# Nanobody substitutions against a ketosteroid isomerase

The starting design was a nanobody (VHH) modelled against ketosteroid isomerase from Bacteroidota, possibly a single domain of that protein. All structures and changes in binding described here were computed, and none was measured.

Target sequence: MTAKELLLEYLQNIQNPQRVAELFAEDGAIELPYFKSVNIPPRYQGKKEIETFISDLLEQAPTFEFINIKVLIETPEQVFAEYEINTVFNGKPYKQLYMGRLVSKNGKIVLLREACDTVPIERLKN

Starting design: QVQLQESGGGLVQAGGSLRLTCALSERTSRILALGWFRQPPGKEREFVASLSAVFGTTHYTDSVKGRFTISRDNAENTLYLQMNSLKTEDTAVYYCAARLPGSGTGEEAYLYWGQGTQVTVSS

A model of the two together, with the target as the first chain:
Amino acid sequence: MTAKELLLEYLQNIQNPQRVAELFAEDGAIELPYFKSVNIPPRYQGKKEIETFISDLLEQAPTFEFINIKVLIETPEQVFAEYEINTVFNGKPYKQLYMGRLVSKNGKIVLLREACDTVPIERLKN
Amino acid sequence: QVQLQESGGGLVQAGGSLRLTCALSERTSRILALGWFRQPPGKEREFVASLSAVFGTTHYTDSVKGRFTISRDNAENTLYLQMNSLKTEDTAVYYCAARLPGSGTGEEAYLYWGQGTQVTVSS
Repeated sequence: MTAKELLLEYLQNIQNPQRVAELFAEDGAIELPYFKSVNIPPRYQGKKEIETFISDLLEQAPTFEFINIKVLIETPEQVFAEYEINTVFNGKPYKQLYMGRLVSKNGKIVLLREACDTVPIERLKN
Repeated sequence: QVQLQESGGGLVQAGGSLRLTCALSERTSRILALGWFRQPPGKEREFVASLSAVFGTTHYTDSVKGRFTISRDNAENTLYLQMNSLKTEDTAVYYCAARLPGSGTGEEAYLYWGQGTQVTVSS
């Protein structure tokens, strides 16, 4: 699978934590560097950590779904895209525009790094 | 295998405060939620508070809202329950518990439990 195909598979299967984890290499990672600014761990490495991260996300936001997916730059090994959510997180409205960079190797995700707005995250904290 | 150990229980006067500590035997990224439960004398065990492991979402039973605070120190691999404005009705054995991915939802999904620590609130 190309980097673009892996990203689309990730975005489309977000409701299935096991399927998401299968897309990653054994030491592959999800990173959200700006989570550090709001005291959330910014890196989840390995299939077990990734499955746990997605599982907690879906418990807080059971209808979580990516929309408005725009692939902007791609090579066979990397893709850069914008994608959004408009959902309910722990009973509160939650919107994001993500900018995501995905690096693939041997048909698996080795890195998915996402930038997001931290102000909406702060509003969720009560 | 996650092992949990409570400490910090004891005898306290009504209106006082107590902090319970739950040490986890290993740091694990696989814990989905951590919780505190209690068993009052002669009653069934009941939910007190929970904390989601990644996003830190908290839930409290109504009788403790505003008085109890659940928190976690990831560096120390430790869960806390700060109990303020204690009432005689808070007298119970307090348990910490852990829930992993794939264990379902609700209290039945907590598969790993500590041994309990006694809290006694005197009038």

Residues are numbered sequentially along each chain, without an antibody numbering scheme.

The nanobody sat mainly on the target's helical stretch from K48 to Q60. In CDR1, its S29 backbone hydrogen-bonded to target T52, R30 lay against target K48, and L32 rested on target S55, D56 and E59. In CDR2, its S52 side chain and the backbones of V54 and F55 hydrogen-bonded to target D56. Binder V54 also met target Y44 and F53, while binder F55 reached a largely hydrophobic patch including target F35, I40, F53, L57 and F89. Binder T57 hydrogen-bonded to target Q60, and R99 in CDR3 formed a salt bridge with target E59.

Each candidate was built from and compared with the template, the best design up to that point. Substitutions always refer to the binder.

## 1. Positions 29, 99 and 105

The candidate combined S to L at position 29, R to K at position 99 and T to V at position 105, and it ranked worse than the starting design. In the template, S29 had hydrogen-bonded through its backbone to target T52, R99 had paired with target E59, and T105 had only grazed E59. The candidate could not be placed reliably, so its contacts were unknown and no single substitution could be blamed. The template stayed.

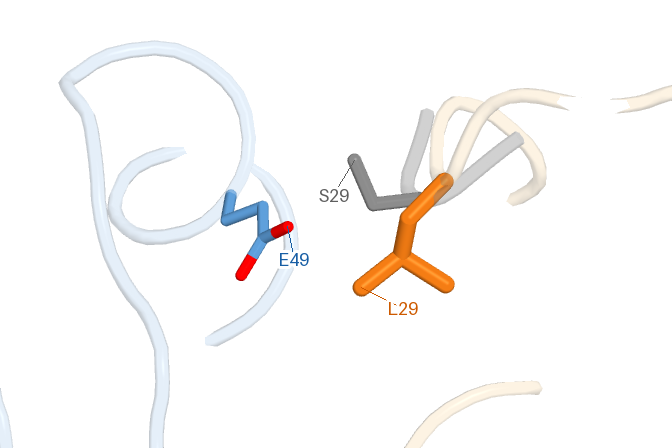
S to L at position 29 is shown near target E49, with the old side chain gray, the new one orange and target residues blue. Dashes in these pictures mark polar contacts in a single prediction; the text goes by what most predictions agree on, which may be fewer bonds.

## 2. Position 53

A to Y at position 53 was expected to reduce affinity greatly. The alanine had made only marginal contact with target D56, and the tyrosine variant had no trustworthy pose. One inference was that this template could not accommodate a large ring amid the CDR2 residues bonded to D56. The substitution was dropped.

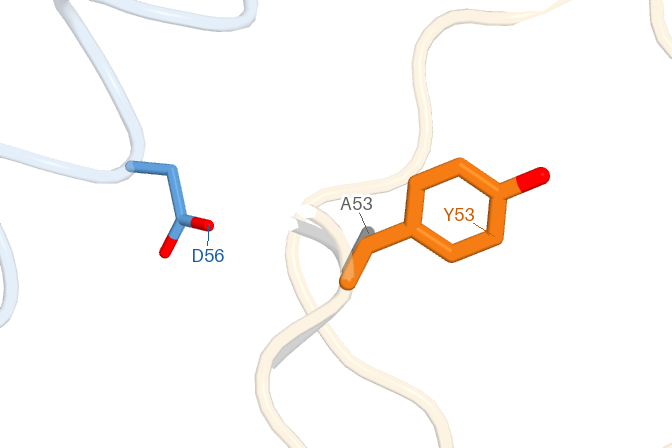
A to Y at position 53 is shown with target D56.

## 3. Positions 30, 32 and 53

With R to K at position 30, L to F at position 32 and A to F at position 53, predicted binding was much weaker. Binder R30 had lain against target K48, L32 against target S55, D56 and E59, and A53 at the edge of target D56. No dependable pose emerged. Two new rings may have crowded the helix, although the bulk at position 53 could have sufficed. None was kept.

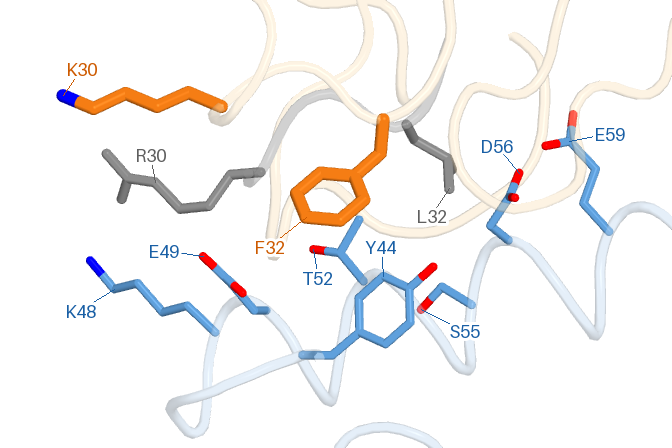
L to F at position 32 and R to K at position 30 are shown with target residues including K48, S55, D56 and E59.

## 4. Position 53

A to L at position 53 scored far below the template. The alanine's light touch on target D56 gave way to an uncertain placement of the whole binder. Leucine is not aromatic, which suggested that added size alone was troublesome in this setting. Alanine remained.

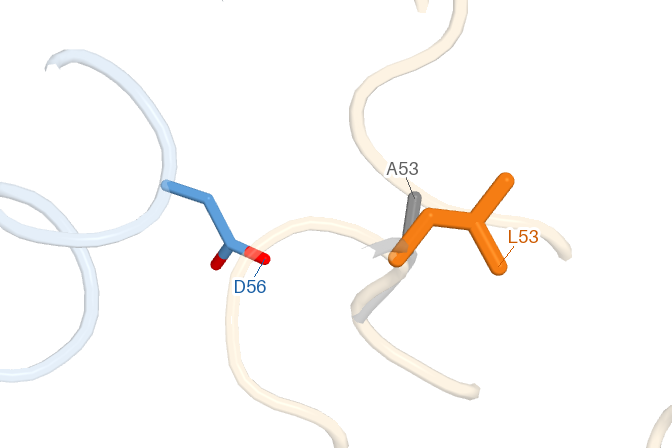
A to L at position 53 is shown with target D56, with the variant laid onto the earlier design's pose.

## 5. Positions 30, 52 and 55

R to N at position 30, S to Y at position 52 and F to W at position 55 were together predicted to be deleterious. They replaced the residue lying on target K48, a hydrogen-bond partner of target D56, and the ring in the hydrophobic patch. Enlarging two engaged CDR2 side chains may have spoiled the fit, but without a credible pose this could not be checked. The template was unchanged.

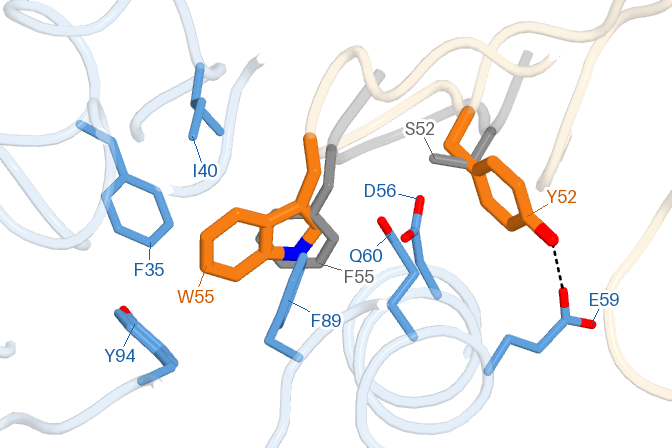
F to W at position 55 and S to Y at position 52 are shown with target residues including F35, I40, D56 and F89.

## 6. Position 105

T to S at position 105 was predicted to be neutral. Threonine had just brushed target E59, and serine made no persistent contact. The lost methyl group apparently contributed little, and the template kept threonine.

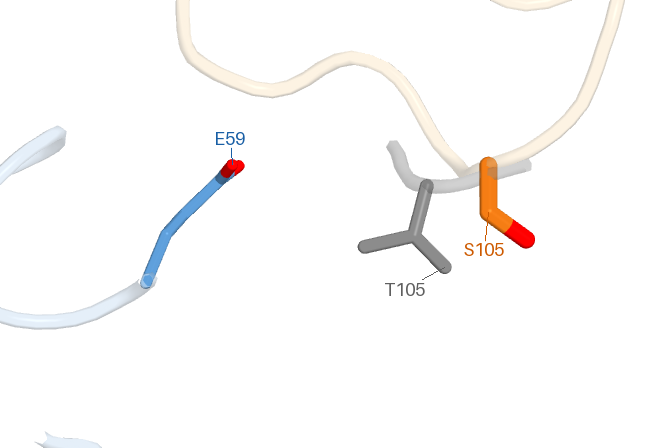
T to S at position 105 is shown with target E59.

## 7. Position 57

Predicted binding was stronger with T to I at position 57. Threonine had both touched and hydrogen-bonded to target Q60. Isoleucine gave up the bond but stayed against Q60 and extended to target F89 and N90, while binder L32 lost contact with target E59. Nonpolar contact with the F89 ring plausibly outweighed a polar bond for which water could compete. This candidate became the template.

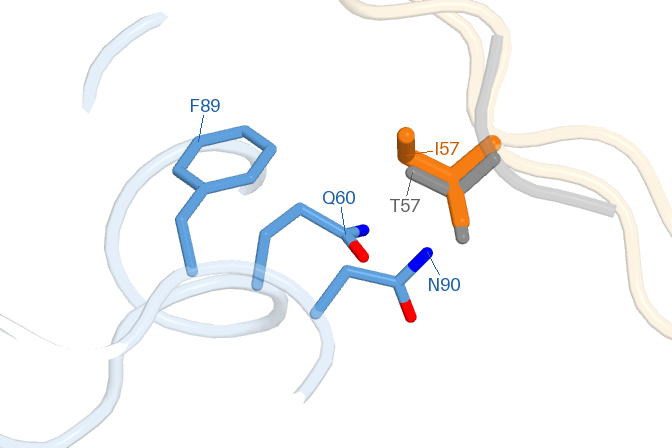
T to I at position 57 is shown with target Q60, F89 and N90.

## 8. Positions 30, 52 and 101

The combination of R to Y at position 30, S to R at position 52 and P to K at position 101 ranked far worse. In the template, R30 sat near the like charge of target K48, S52 hydrogen-bonded to target D56, and P101 skimmed target T52 and S55. The candidate had no reliable pose. Arginine might have complemented D56 in charge, but was perhaps too long for the serine's place. All three were discarded.

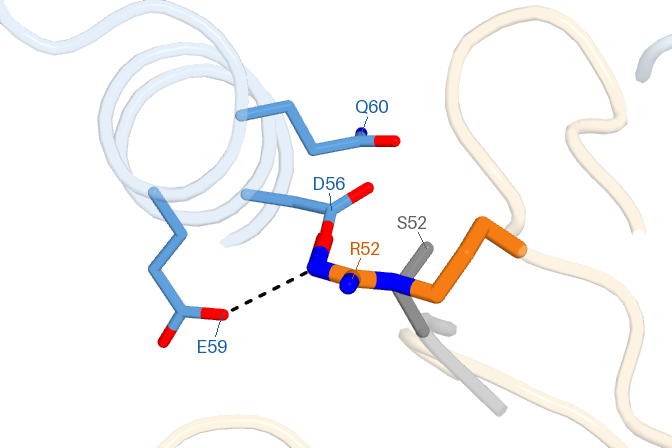
S to R at position 52 is shown with target D56, E59 and Q60.

## 9. Position 53

A to L at position 53, now on the template carrying I57, again scored far below its parent. Alanine had scarcely met target D56, and the leucine variant could not be positioned with confidence. The change at position 57 had apparently not made room for it, and the template stayed.

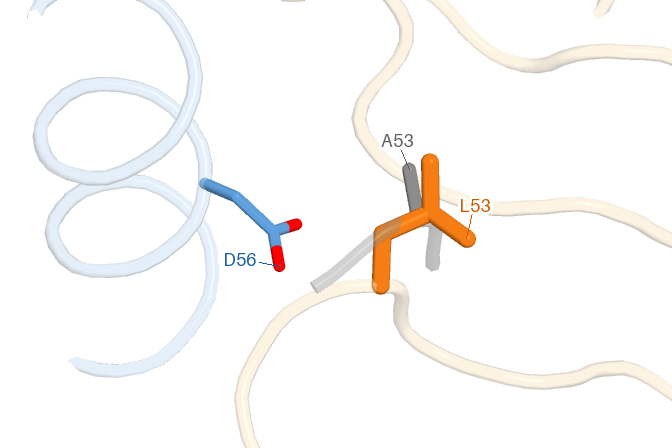
A to L at position 53 is shown beside target D56.

## 10. Positions 29, 31 and 99

S to D at position 29, I to R at position 31 and R to K at position 99 were jointly expected to enhance affinity. Binder S29 had touched target E49 and hydrogen-bonded through its backbone to T52, whereas D29 formed a salt bridge with target K48. Binder I31 had only grazed target T52, whereas R31 lay against target P41 and paired with E49. K99 preserved the bridge to target E59.

Elsewhere, the binder's A53 backbone and P101 engaged target D56, and its H59 hydrogen-bonded to target N90. Binder S52 lost its bond to D56, and L32 left target S55 and D56. Matching the adjacent opposite charges of K48 and E49 was a likely source of the gain, though no substitution was tested alone. All three entered the template.

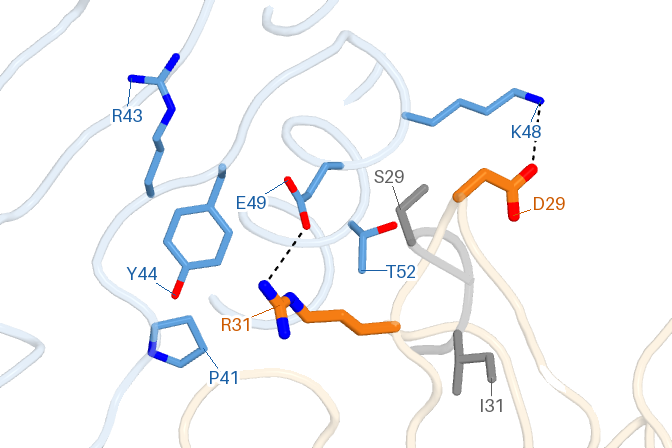
S to D at position 29 and I to R at position 31 are shown with target residues including P41, K48, E49 and T52.

## 11. Positions 33, 53 and 103

The candidate with A to P at position 33, A to L at position 53 and S to R at position 103 ranked better. Binder A33 had lacked a stable contact, but P33 rested on target D56. L53 kept the backbone bond to D56 and added packing against target T52, F53 and D56. R103, like the serine, only brushed target E59.

Binder R30 gained contact with target K48 and a hydrogen bond to T52, and R31 bonded to the target's R43 backbone. Binder V54 left target Y44, while binder F55 lost target F53 and its backbone bond to D56. Leucine at position 53 had been strongly deleterious twice in the predictions, so its fit apparently depended on context. Proline or the previous CDR1 substitutions may have repositioned the loops. This became the template.

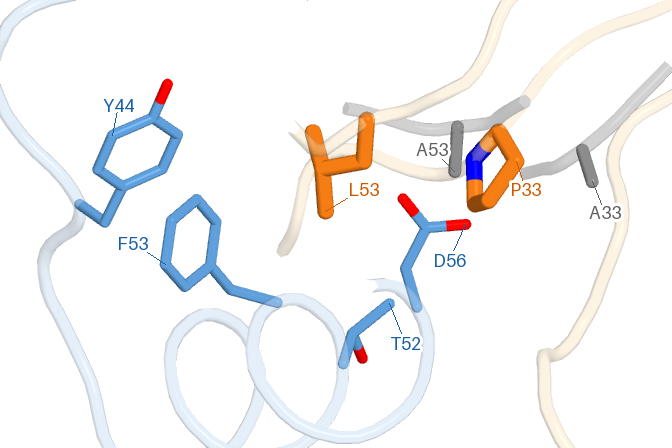
A to L at position 53 and A to P at position 33 are shown with target Y44, T52, F53 and D56.

## 12. Positions 31, 102 and 103

Predicted binding was about the same after R to K at position 31, G to R at position 102 and R to K at position 103. K31 reproduced the arginine's contacts with target R43, Y44 and E49, including the salt bridge, suggesting that either cation could serve. R102 kept the glycine's backbone bond to target E59 and added packing on target S55, L58 and E59. K103 lost a marginal contact with E59. Binder N74 gained target P41, and binder F55 lost target I40. The extra contacts brought no net benefit, and the template stayed.

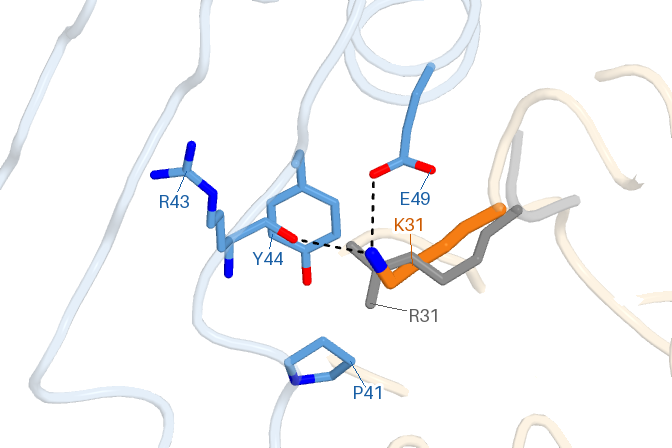
R to K at position 31 is shown with target P41, R43, Y44 and E49.

## 13. Position 54

V to I at position 54 was predicted to be strongly deleterious. Both residues packed against target F53, D56, L57 and F89 and bonded to D56 through the backbone. However, binder P33 lost target D56, and binder L53 lost target F53. The extra carbon may have pushed these residues away from a snug site, although the contacts only partly explained so large a drop. Valine was retained.

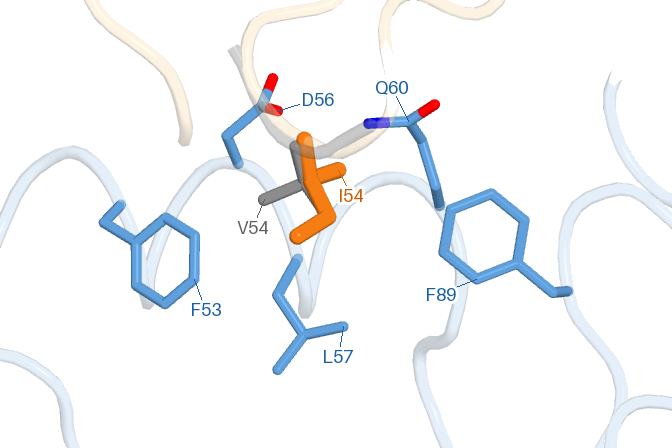
V to I at position 54 is shown with target F53, D56, L57, Q60 and F89.

## 14. Positions 29, 52 and 104

D to G at position 29, S to A at position 52 and G to I at position 104 gave much weaker predicted binding. G29 lost the salt bridge to target K48 and only skimmed E49. A52, like the serine, lightly touched target D56 and Q60, and I104 lost the glycine's faint contact with target E59. The missing bridge was the clearest suspect, but exchanging glycines could also have altered loop shape. None was carried forward.

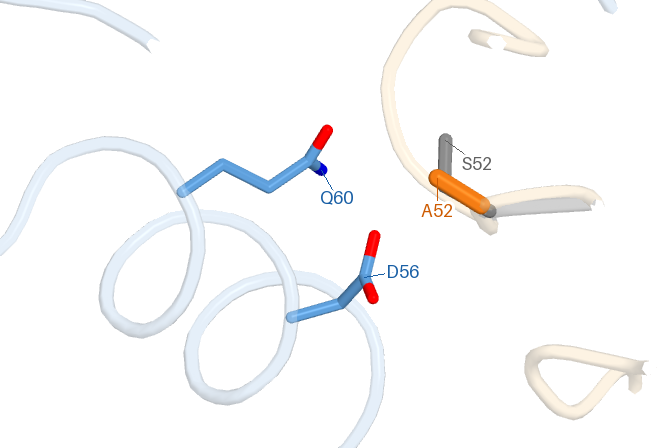
S to A at position 52 is shown with target D56 and Q60.

## 15. Positions 33, 53 and 57

P to A at position 33, L to Y at position 53 and I to T at position 57 together ranked far worse. A33 lost the proline's contact with target D56. Y53 kept target T52 and D56 but not F53. T57 hydrogen-bonded to target Q60 and still touched F89, but lost the isoleucine's reach to target L124 and K125.

Binder S52 gained packing on target Q60, while D29 lost its bridge to target K48 and R30 left K48 and E49. Reduced nonpolar packing and a loosened CDR1 probably both contributed. The template stayed.

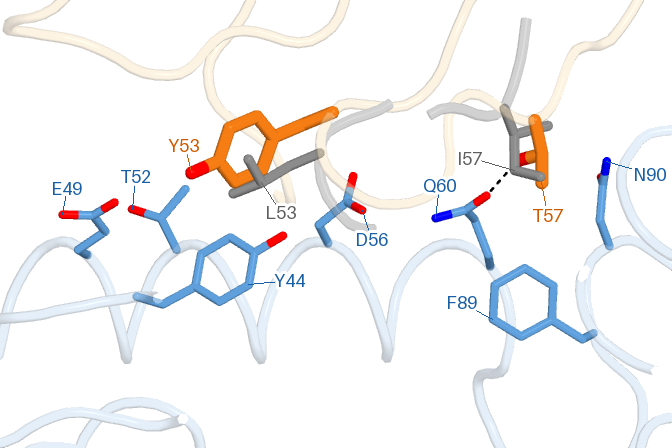
L to Y at position 53 and I to T at position 57 are shown with target residues including T52, D56, Q60 and F89.

## The final design and what the target favors

Candidate 11 was the best overall and ranked far better than the start, with a moderately confident predicted interface. It carried the new residues D29, R31, P33, L53, I57, K99 and R103.

Final design: QVQLQESGGGLVQAGGSLRLTCALSERTDRRLPLGWFRQPPGKEREFVASLSLVFGITHYTDSVKGRFTISRDNAENTLYLQMNSLKTEDTAVYYCAAKLPGRGTGEEAYLYWGQGTQVTVSS

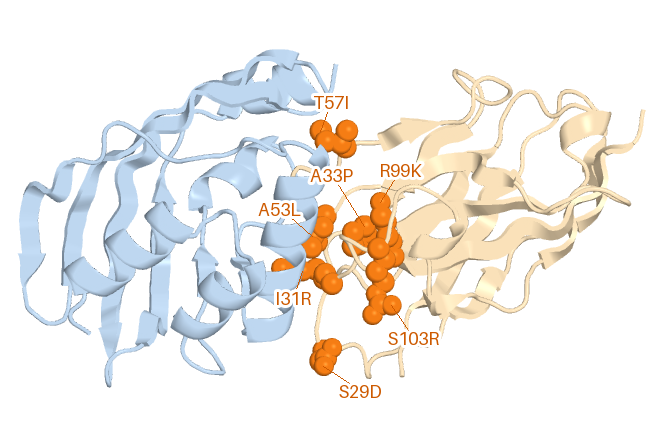
The whole final complex is shown with the target pale blue, the binder pale orange and the side chains that differ from the start as orange spheres.

The predictions favored complementary charges along the target helix: an acid at binder position 29 for target K48, arginine or lysine at 31 for target E49, and a cation at 99 for target E59. Binder R30 added a hydrogen bond to target T52. Target D56 was held by the binder's backbone at 53 and 54 and flanked by P33 and P101, while the G102 backbone bonded to target E59.

They also favored closely fitted nonpolar side chains in CDR2. Binder V54 sat against target F53, L57 and F89, and binder F55 against target F35, I40, F89, Y94, I121 and L124. Isoleucine at 57, the only substitution predicted to help by itself, ended up against target F89, L124 and K125. Leucine at 53 was favored only with the remodelled CDR1 and its accompanying substitutions.

The predictions argued against aromatic residues at 53 and even slight enlargement at 54. Bulky residues at 52 and loss of the acid at 29 also appeared unfavorable, though only combined substitutions tested them.